Mutating a minibinder against a bacterial DUF4625 domain-containing protein

The binder covers a patch of strands and adjoining loops on its target, a bacterial DUF4625 domain-containing protein. This surface mixes aromatic and aliphatic side chains with polar groups, including exposed backbone. The binder, an 87-residue miniprotein, meets it mainly with four strands. All structures and effects on binding described here are computed, and none is measured.

Target sequence: MKRLLYLLFALPLFLASCSDDDDLPSFQLQVDMKGQTEITDKGVIVVPQGTPFTIESIQAVNPSVKDLTIGGATYYWDYVFQGSTLVAPFGMKFNTENLPLGSHLLQIYMPIFAVNYSPAEAVASYTIRIVEPLEEGAPEPDTPASQTVTPSIGSK

Starting binder sequence: GPGRWEFYEVEIEAEPDVSLPAFEALAKAEALRILKEDDGRVASVEVLNFIVLSDDQYVLQVAAYDEDGRPVNGAIYPFAIRLRRRQ

The two are predicted to dock like this:
């Protein structure tokens, strides 16, 4: 059994011939968030310093195959690992109290699985603009927003 | 370029009537074997998630630990698994 599995793992058909085609399924991501005061026409998410920013959920939408599965989400803020979630809705909350004003990069890396497709990595990126804090006593922004994006996809 | 998810793709032969819990155990053992071969510090794995895609395709996600129970690389290791049923 172990020797047979080792030989099957080494078979070039499983590892090599699948790389001839870009056989990734197509899909978009619906990303639900809150804590922002604005999302600009170019998709920049504006968050006051000190206001928590939350990715509430990530869903695949318009998939070319019905069994497309997001296996988790790994979060990077300014290229620094923040954590992973492996269970839907794959969300994460970010503390913005100590972030410098100006532009920051949020990247979300997601393993994508589908029946008869090689596993792939999808990446969604957001520019987050941290602006001046809300005035003391002002209510925190709590209006959810939903963004639909086409992720960047790369296979191993 | 370096991805954040380093995928393993494996085929596991099992009895045609293998139960889901039994197959998960086989997959865990195979993941441990592979990760140990790749990095000798690996002493154990923890199953973080086991996903059924179809009758013969599964995903196993594990964390790896050394002999002292410390995480190895701090990474989650996803295995795309094809079940090949023995005749």
């Amino acid at each position: 059994m172990k020797r047979l599995l080792y030989l099957l793992f080494a078979l070039p058909l499983f590892l090599a011939s699948c790389s001839d085609d870009d056989d990734l399924p197509s899909f978009q991501l619906q990303v639900d968030m809150k804590g922002q005061t604005e999302i600009t026409d170019k998709g920049v998410i504006v968050v006051p310093q000190g206001t928590p920013f939350t990715i509430e959920s990530i869903q695949a939408v318009n998939p070319s195959v019905k069994d497309l599965t997001i296996g988790g989400a790994t979060y990077y803020w300014d290229y620094v690992f923040q954590g992973s979630t492996l269970v839907a809705p794959f969300g994460m909350k970010f503390n913005t109290e100590n972030l410098p004003l100006g532009s920051h990069l949020l990247q979300i890396y997601m393993p994508i699985f589908a029946v008869n497709y090689s596993p792939a990595e999808a990446v969604a990126s957001y520019t987050i603009r941290i602006v001046e804090p809300l005035e003391e006593g002002a209510p925190e922004p709590d209006t959810p927003a939903s963004q639909t994006v086409t992720p960047s996809i790369g296979s191993k | 370029g370096p991805g954040r998810w380093e995928f393993y793709e494996v085929e596991i032969e099992a009895e045609p009537d293998v139960s889901l819990p039994a197959f998960e155990a086989l997959a865990k053992a195979e993941a441990l074997r592979i990760l140990k071969e790749d990095d000798g510090r690996v002493a154990s794995v923890e199953v973080l998630n086991f996903i059924v895609l179809s009758d013969d395709q599964y995903v196993l996600q594990v964390a790896a630990y050394d002999e002292d129970g410390r995480p190895v690389n701090g990474a989650i290791y996803p295995f795309a698994i094809r079940l090949r049923r023995r005749q």

Each round mutates the running best, which at first is the starting binder, and compares the result with it.

Round 1. D68N replaces an acid with its neutral amide in a binder loop, where D68 makes no steady contact with the target. Predicted affinity stays about the same. N68 makes no lasting contact either, so the charge here probably matters little to the interface. The mutation is not kept.

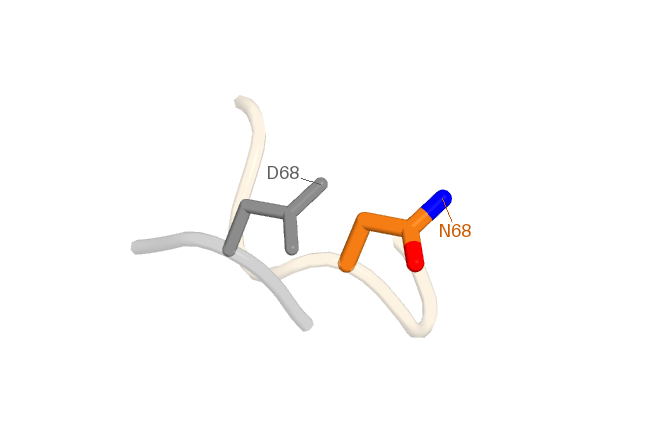
D68N, with no target residue near enough to draw; close-ups show the old side chain in gray, the new one in orange and target residues in blue. Throughout, dashed lines are the polar contacts of just the one model drawn; some don't hold up in repeat predictions, and the text doesn't count them.

Round 2. A63G removes a methyl group from the binder's third strand, at a position with no stable target contact. The mutation is predicted to be tolerated, without a gain. G63 likewise stays off the target, and although glycine can loosen a strand, no such cost is apparent. The running best is unchanged.

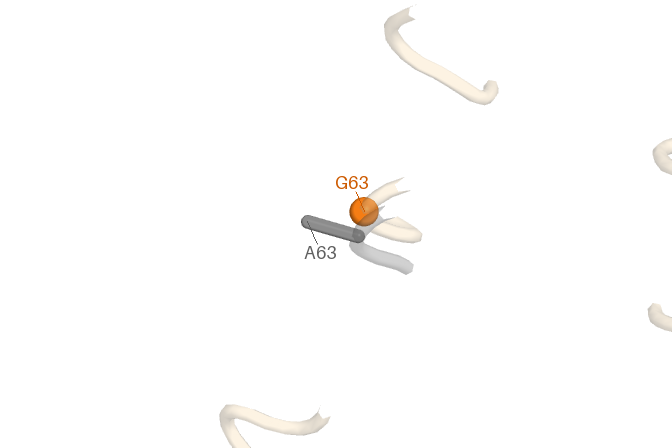
A63G, with no target residue within drawing range.

Round 3. V59L lengthens a third-strand side chain that packs against the target's F113. Predicted affinity falls sharply, and the model can no longer place the binder with confidence. Leucine is just as apolar as valine but is larger and branches farther from the backbone, so the likely problem is fit. V59 stays.

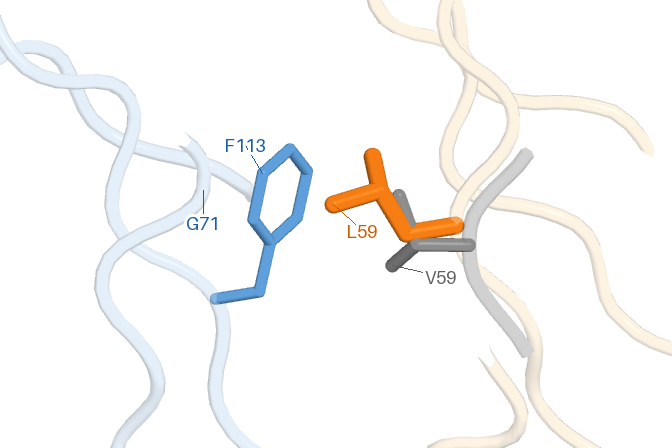
V59L, shown with target residues G71 and F113.

Round 4. E9Y puts an aromatic ring on the first strand, where the glutamate lies against the target's F14 and P119. The mutant underperforms in silico and is dropped. In a shifted pose, Y9 keeps P119 and hydrogen-bonds to the backbone of target K156, but loses F14. The new bond apparently does not make up for the repositioning that accompanies the ring.

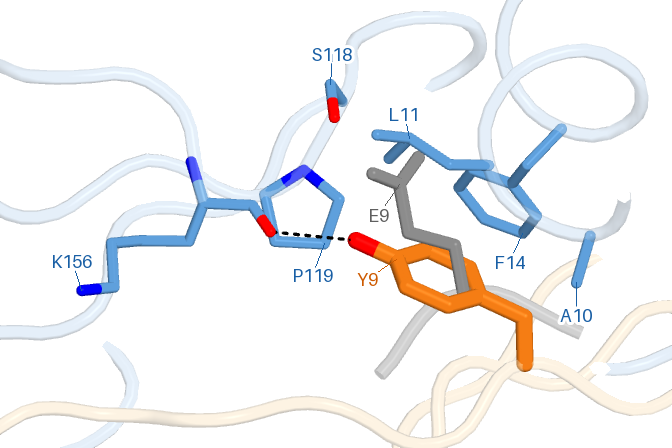
E9Y, shown with target residues A10, L11, F14, S118, P119 and K156.

Round 5. R86I trades a positive charge for a branched hydrocarbon in the binder's C-terminal loop, which has no steady hold on the target at this position. No real change in affinity is predicted. The pose moves, but I86 finds no lasting partner, suggesting that hydrophobicity adds little with nothing to pack against. R86 is retained.

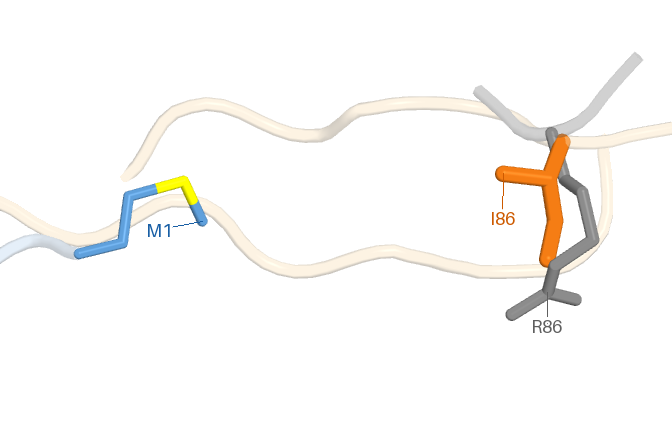
R86I, shown with target residue M1.

Round 6. F7W enlarges a first-strand ring that rests on the target's P111, F113, P119, A120 and E121. The mutation is expected to hurt binding. As the pose shifts, W7 touches P119, A120 and K156 but leaves P111, F113 and E121. The indole seems too large to settle where the phenyl ring sits, and F7 stays.

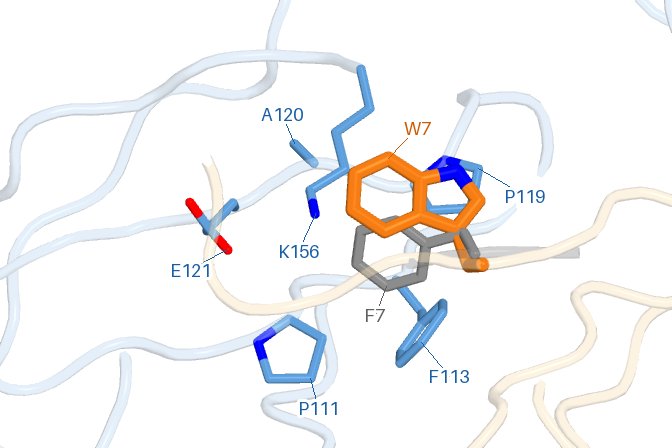
F7W, shown with target residues P111, F113, P119, A120, E121 and K156.

Round 7. E37Q neutralizes a glutamate in the binder's helix that makes no steady target contact. The mutant performs about as well as the running best in silico and is not adopted. Q37 also lacks a stable partner, while the pose shifts and binder E9 loses target F14. Neither that contact nor the charge at position 37 appears decisive.

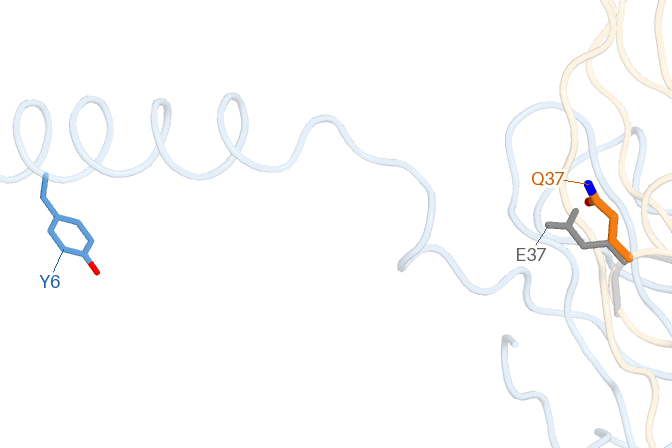
E37Q, shown with target residue Y6.

Round 8. N49Y alters a second-strand asparagine that hydrogen-bonds to the backbone of target L86. The result is a large predicted loss, with no reliable pose from which to read contacts. A compact amide suits a close approach to backbone, whereas a tyrosine ring may crowd it. The mutation is discarded.

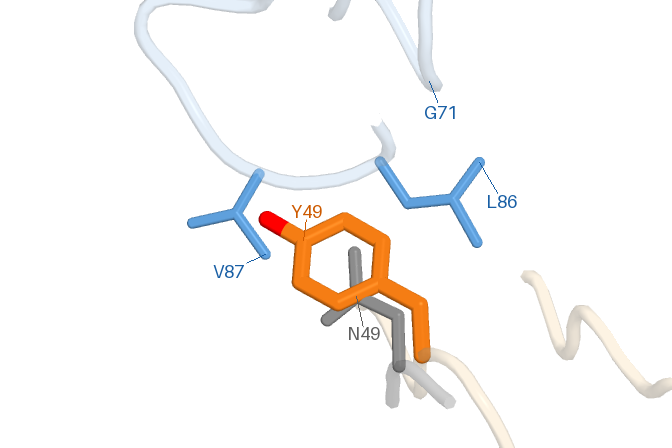
N49Y, shown with target residues G71, L86 and V87.

Round 9. E11I makes a first-strand position hydrophobic where the glutamate packs against target L8. Predicted affinity falls, so E11 remains. I11 only grazes the target's L4, L7 and L8, the pose shifts, and binder E9 loses F14. Isoleucine looks a natural match for leucines, but it may lack the reach of the flexible glutamate.

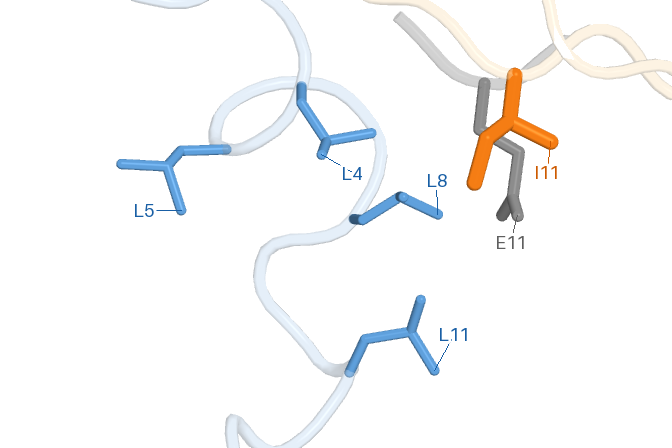
E11I, shown with target residues L4, L5, L8 and L11.

Round 10. E37Y returns to the helix glutamate, which has no steady partner on the target, and substitutes an aromatic ring. Predicted affinity rises sharply, and the mutant becomes the running best. Y37 itself makes no stable contact, but the pose shifts and the binder's N-terminus engages. Its P2 packs on target F81, and the backbones of P2 and G3 hydrogen-bond to target Y76 and T74, respectively. Meanwhile, binder W5 loses its backbone bond to target E121, and binder S54 leaves target V115.

The new N-terminal contacts may account for the gain, but they do not explain how tyrosine brings it about. Removing the charge is unlikely to be enough, since E37Q does that too.

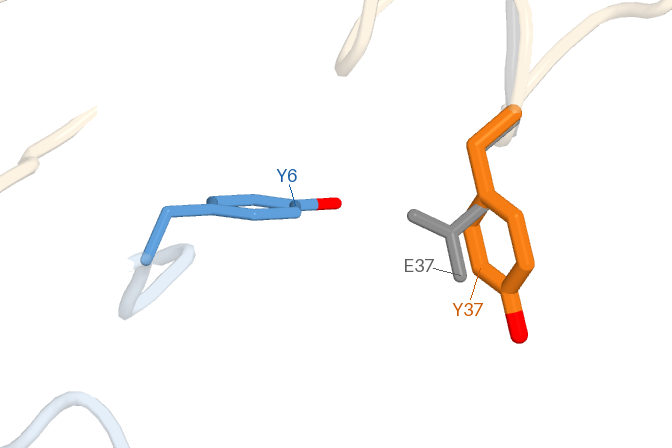
E37Y, with the old binder laid onto the new pose, shown with target residue Y6.

Round 11. I12E, made on the E37Y design, introduces a charge at a first-strand position that only brushes target L8. It is predicted to be severely damaging and is rejected. E12 has no steady target contact, and binder W5 loses target A73. These small changes hardly explain the loss; isoleucine may instead support the binder's own fold in a way that glutamate cannot.

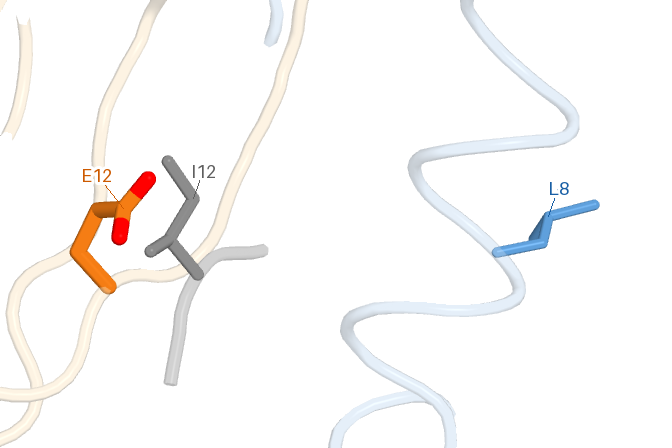
I12E, shown with target residue L8.

Round 12. V59T keeps the shape of the valine that packs on target F113 but swaps a methyl for a hydroxyl. The mutant underperforms badly in silico, and its placement becomes uncertain. Burying a hydroxyl against a phenyl ring without a good hydrogen-bond partner is probably costly. Taken with V59L, this suggests that both size and apolar character matter, and valine is kept.

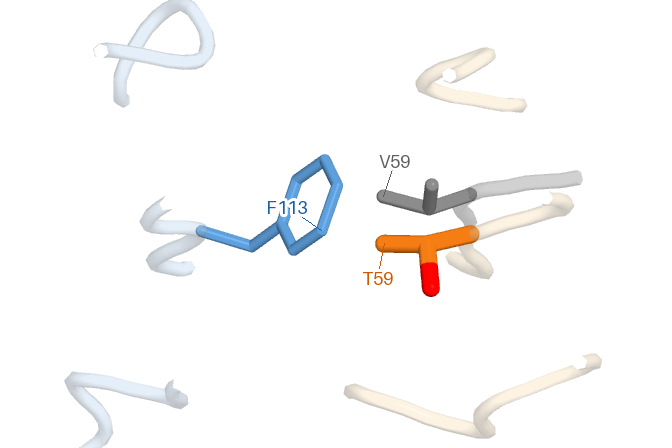
V59T, shown with target residue F113.

Round 13. W5F shrinks a first-strand aromatic. In the running best, W5 packs on the target's G72, A73, T74, L86, Y109 and P111, and hydrogen-bonds to T74 and the backbone of Y109. A large predicted loss follows, and W5 stays. In the shifted pose, F5 touches target Y109, M110, P111 and E121, with a backbone bond to E121. Binder R4 picks up target Y76, Y109 and E121, but the P2 and G3 contacts gained in round 10 disappear. Phenylalanine lacks the indole's breadth and its NH donor, which probably help hold the N-terminus in place.

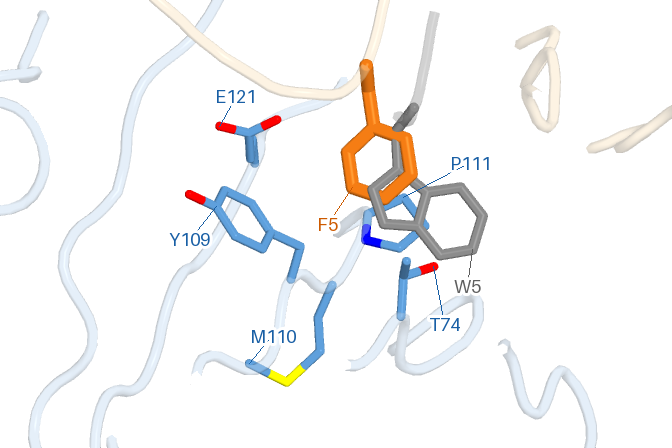
W5F, with the old binder laid onto the new pose, shown with target residues T74, Y109, M110, P111 and E121.

Round 14. P78N replaces a fourth-strand proline that packs against target F113. The mutation is predicted to be advantageous and joins E37Y in the running best. N78 still touches F113, and in a shifted pose binder I51 reaches that ring too. Binder S54 regains target V115, while binder N49 gives up its bond to the backbone of target L86. Proline restricts the backbone and has no amide hydrogen, so replacing it may let the sheet settle more closely around F113.

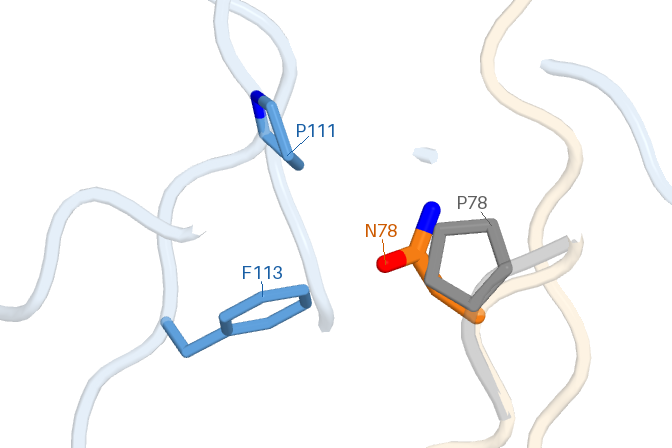
P78N, shown with target residues P111 and F113.

Round 15. V59F, made on the double mutant, puts a phenyl ring in place of the valine beside target F113. It is expected to hurt binding greatly and is not kept. The pose shifts: F59 touches target G71 and F113, and binder A80 also reaches F113. However, binder I51 and L53 lose that ring, and binder Q61 loses target L86. The bulky side chain seems to displace its neighbours, consistent with a space best suited to valine.

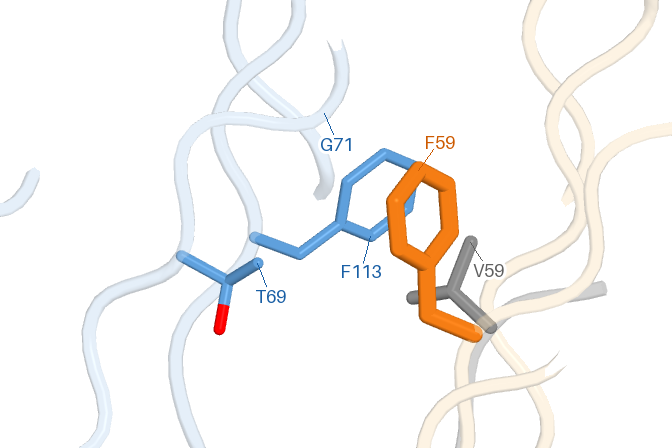
V59F, with the old binder laid onto the new pose, shown with target residues T69, G71 and F113.

The best design overall is E37Y+P78N. It far outperforms the starting binder in silico, and its interface is predicted with confidence.

Final binder sequence: GPGRWEFYEVEIEAEPDVSLPAFEALAKAEALRILKYDDGRVASVEVLNFIVLSDDQYVLQVAAYDEDGRPVNGAIYNFAIRLRRRQ

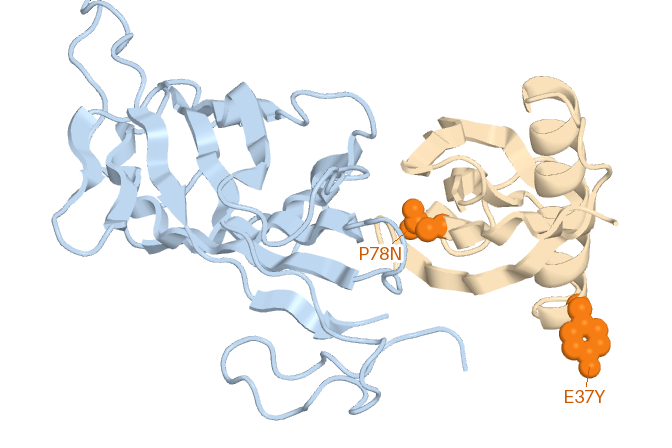
The final complex, with the target in pale blue, the binder in pale orange and the side chains that differ from the start as orange spheres.

The predictions favor a binder that surrounds the target's F113 with closely fitted side chains: F7, I51, L53, V59 and N78. Position 59 needs a small, apolar residue, with valine preferred over leucine, threonine and phenylalanine. The aromatics are not interchangeable. Tryptophan suits position 5, where it spans target T74, L86, Y109 and P111 and forms hydrogen bonds, while phenylalanine suits position 7, against target P111, F113 and P119.

Around this centre, binder L48 and I76 cover target L86, Q61 bonds to the backbone of target G71, and Q57 and R82 bond to target N116, though none of these is tested by mutation. The favored pose also brings the binder's P2 and G3 backbone against target Y76 and T74. Tyrosine is preferred at position 37, apparently acting indirectly, and asparagine over proline at 78.

The changes predicted to be worth avoiding are tyrosine at binder positions 9 and 49, isoleucine at 11, glutamate at 12, and any of the tested replacements for W5, F7 and V59.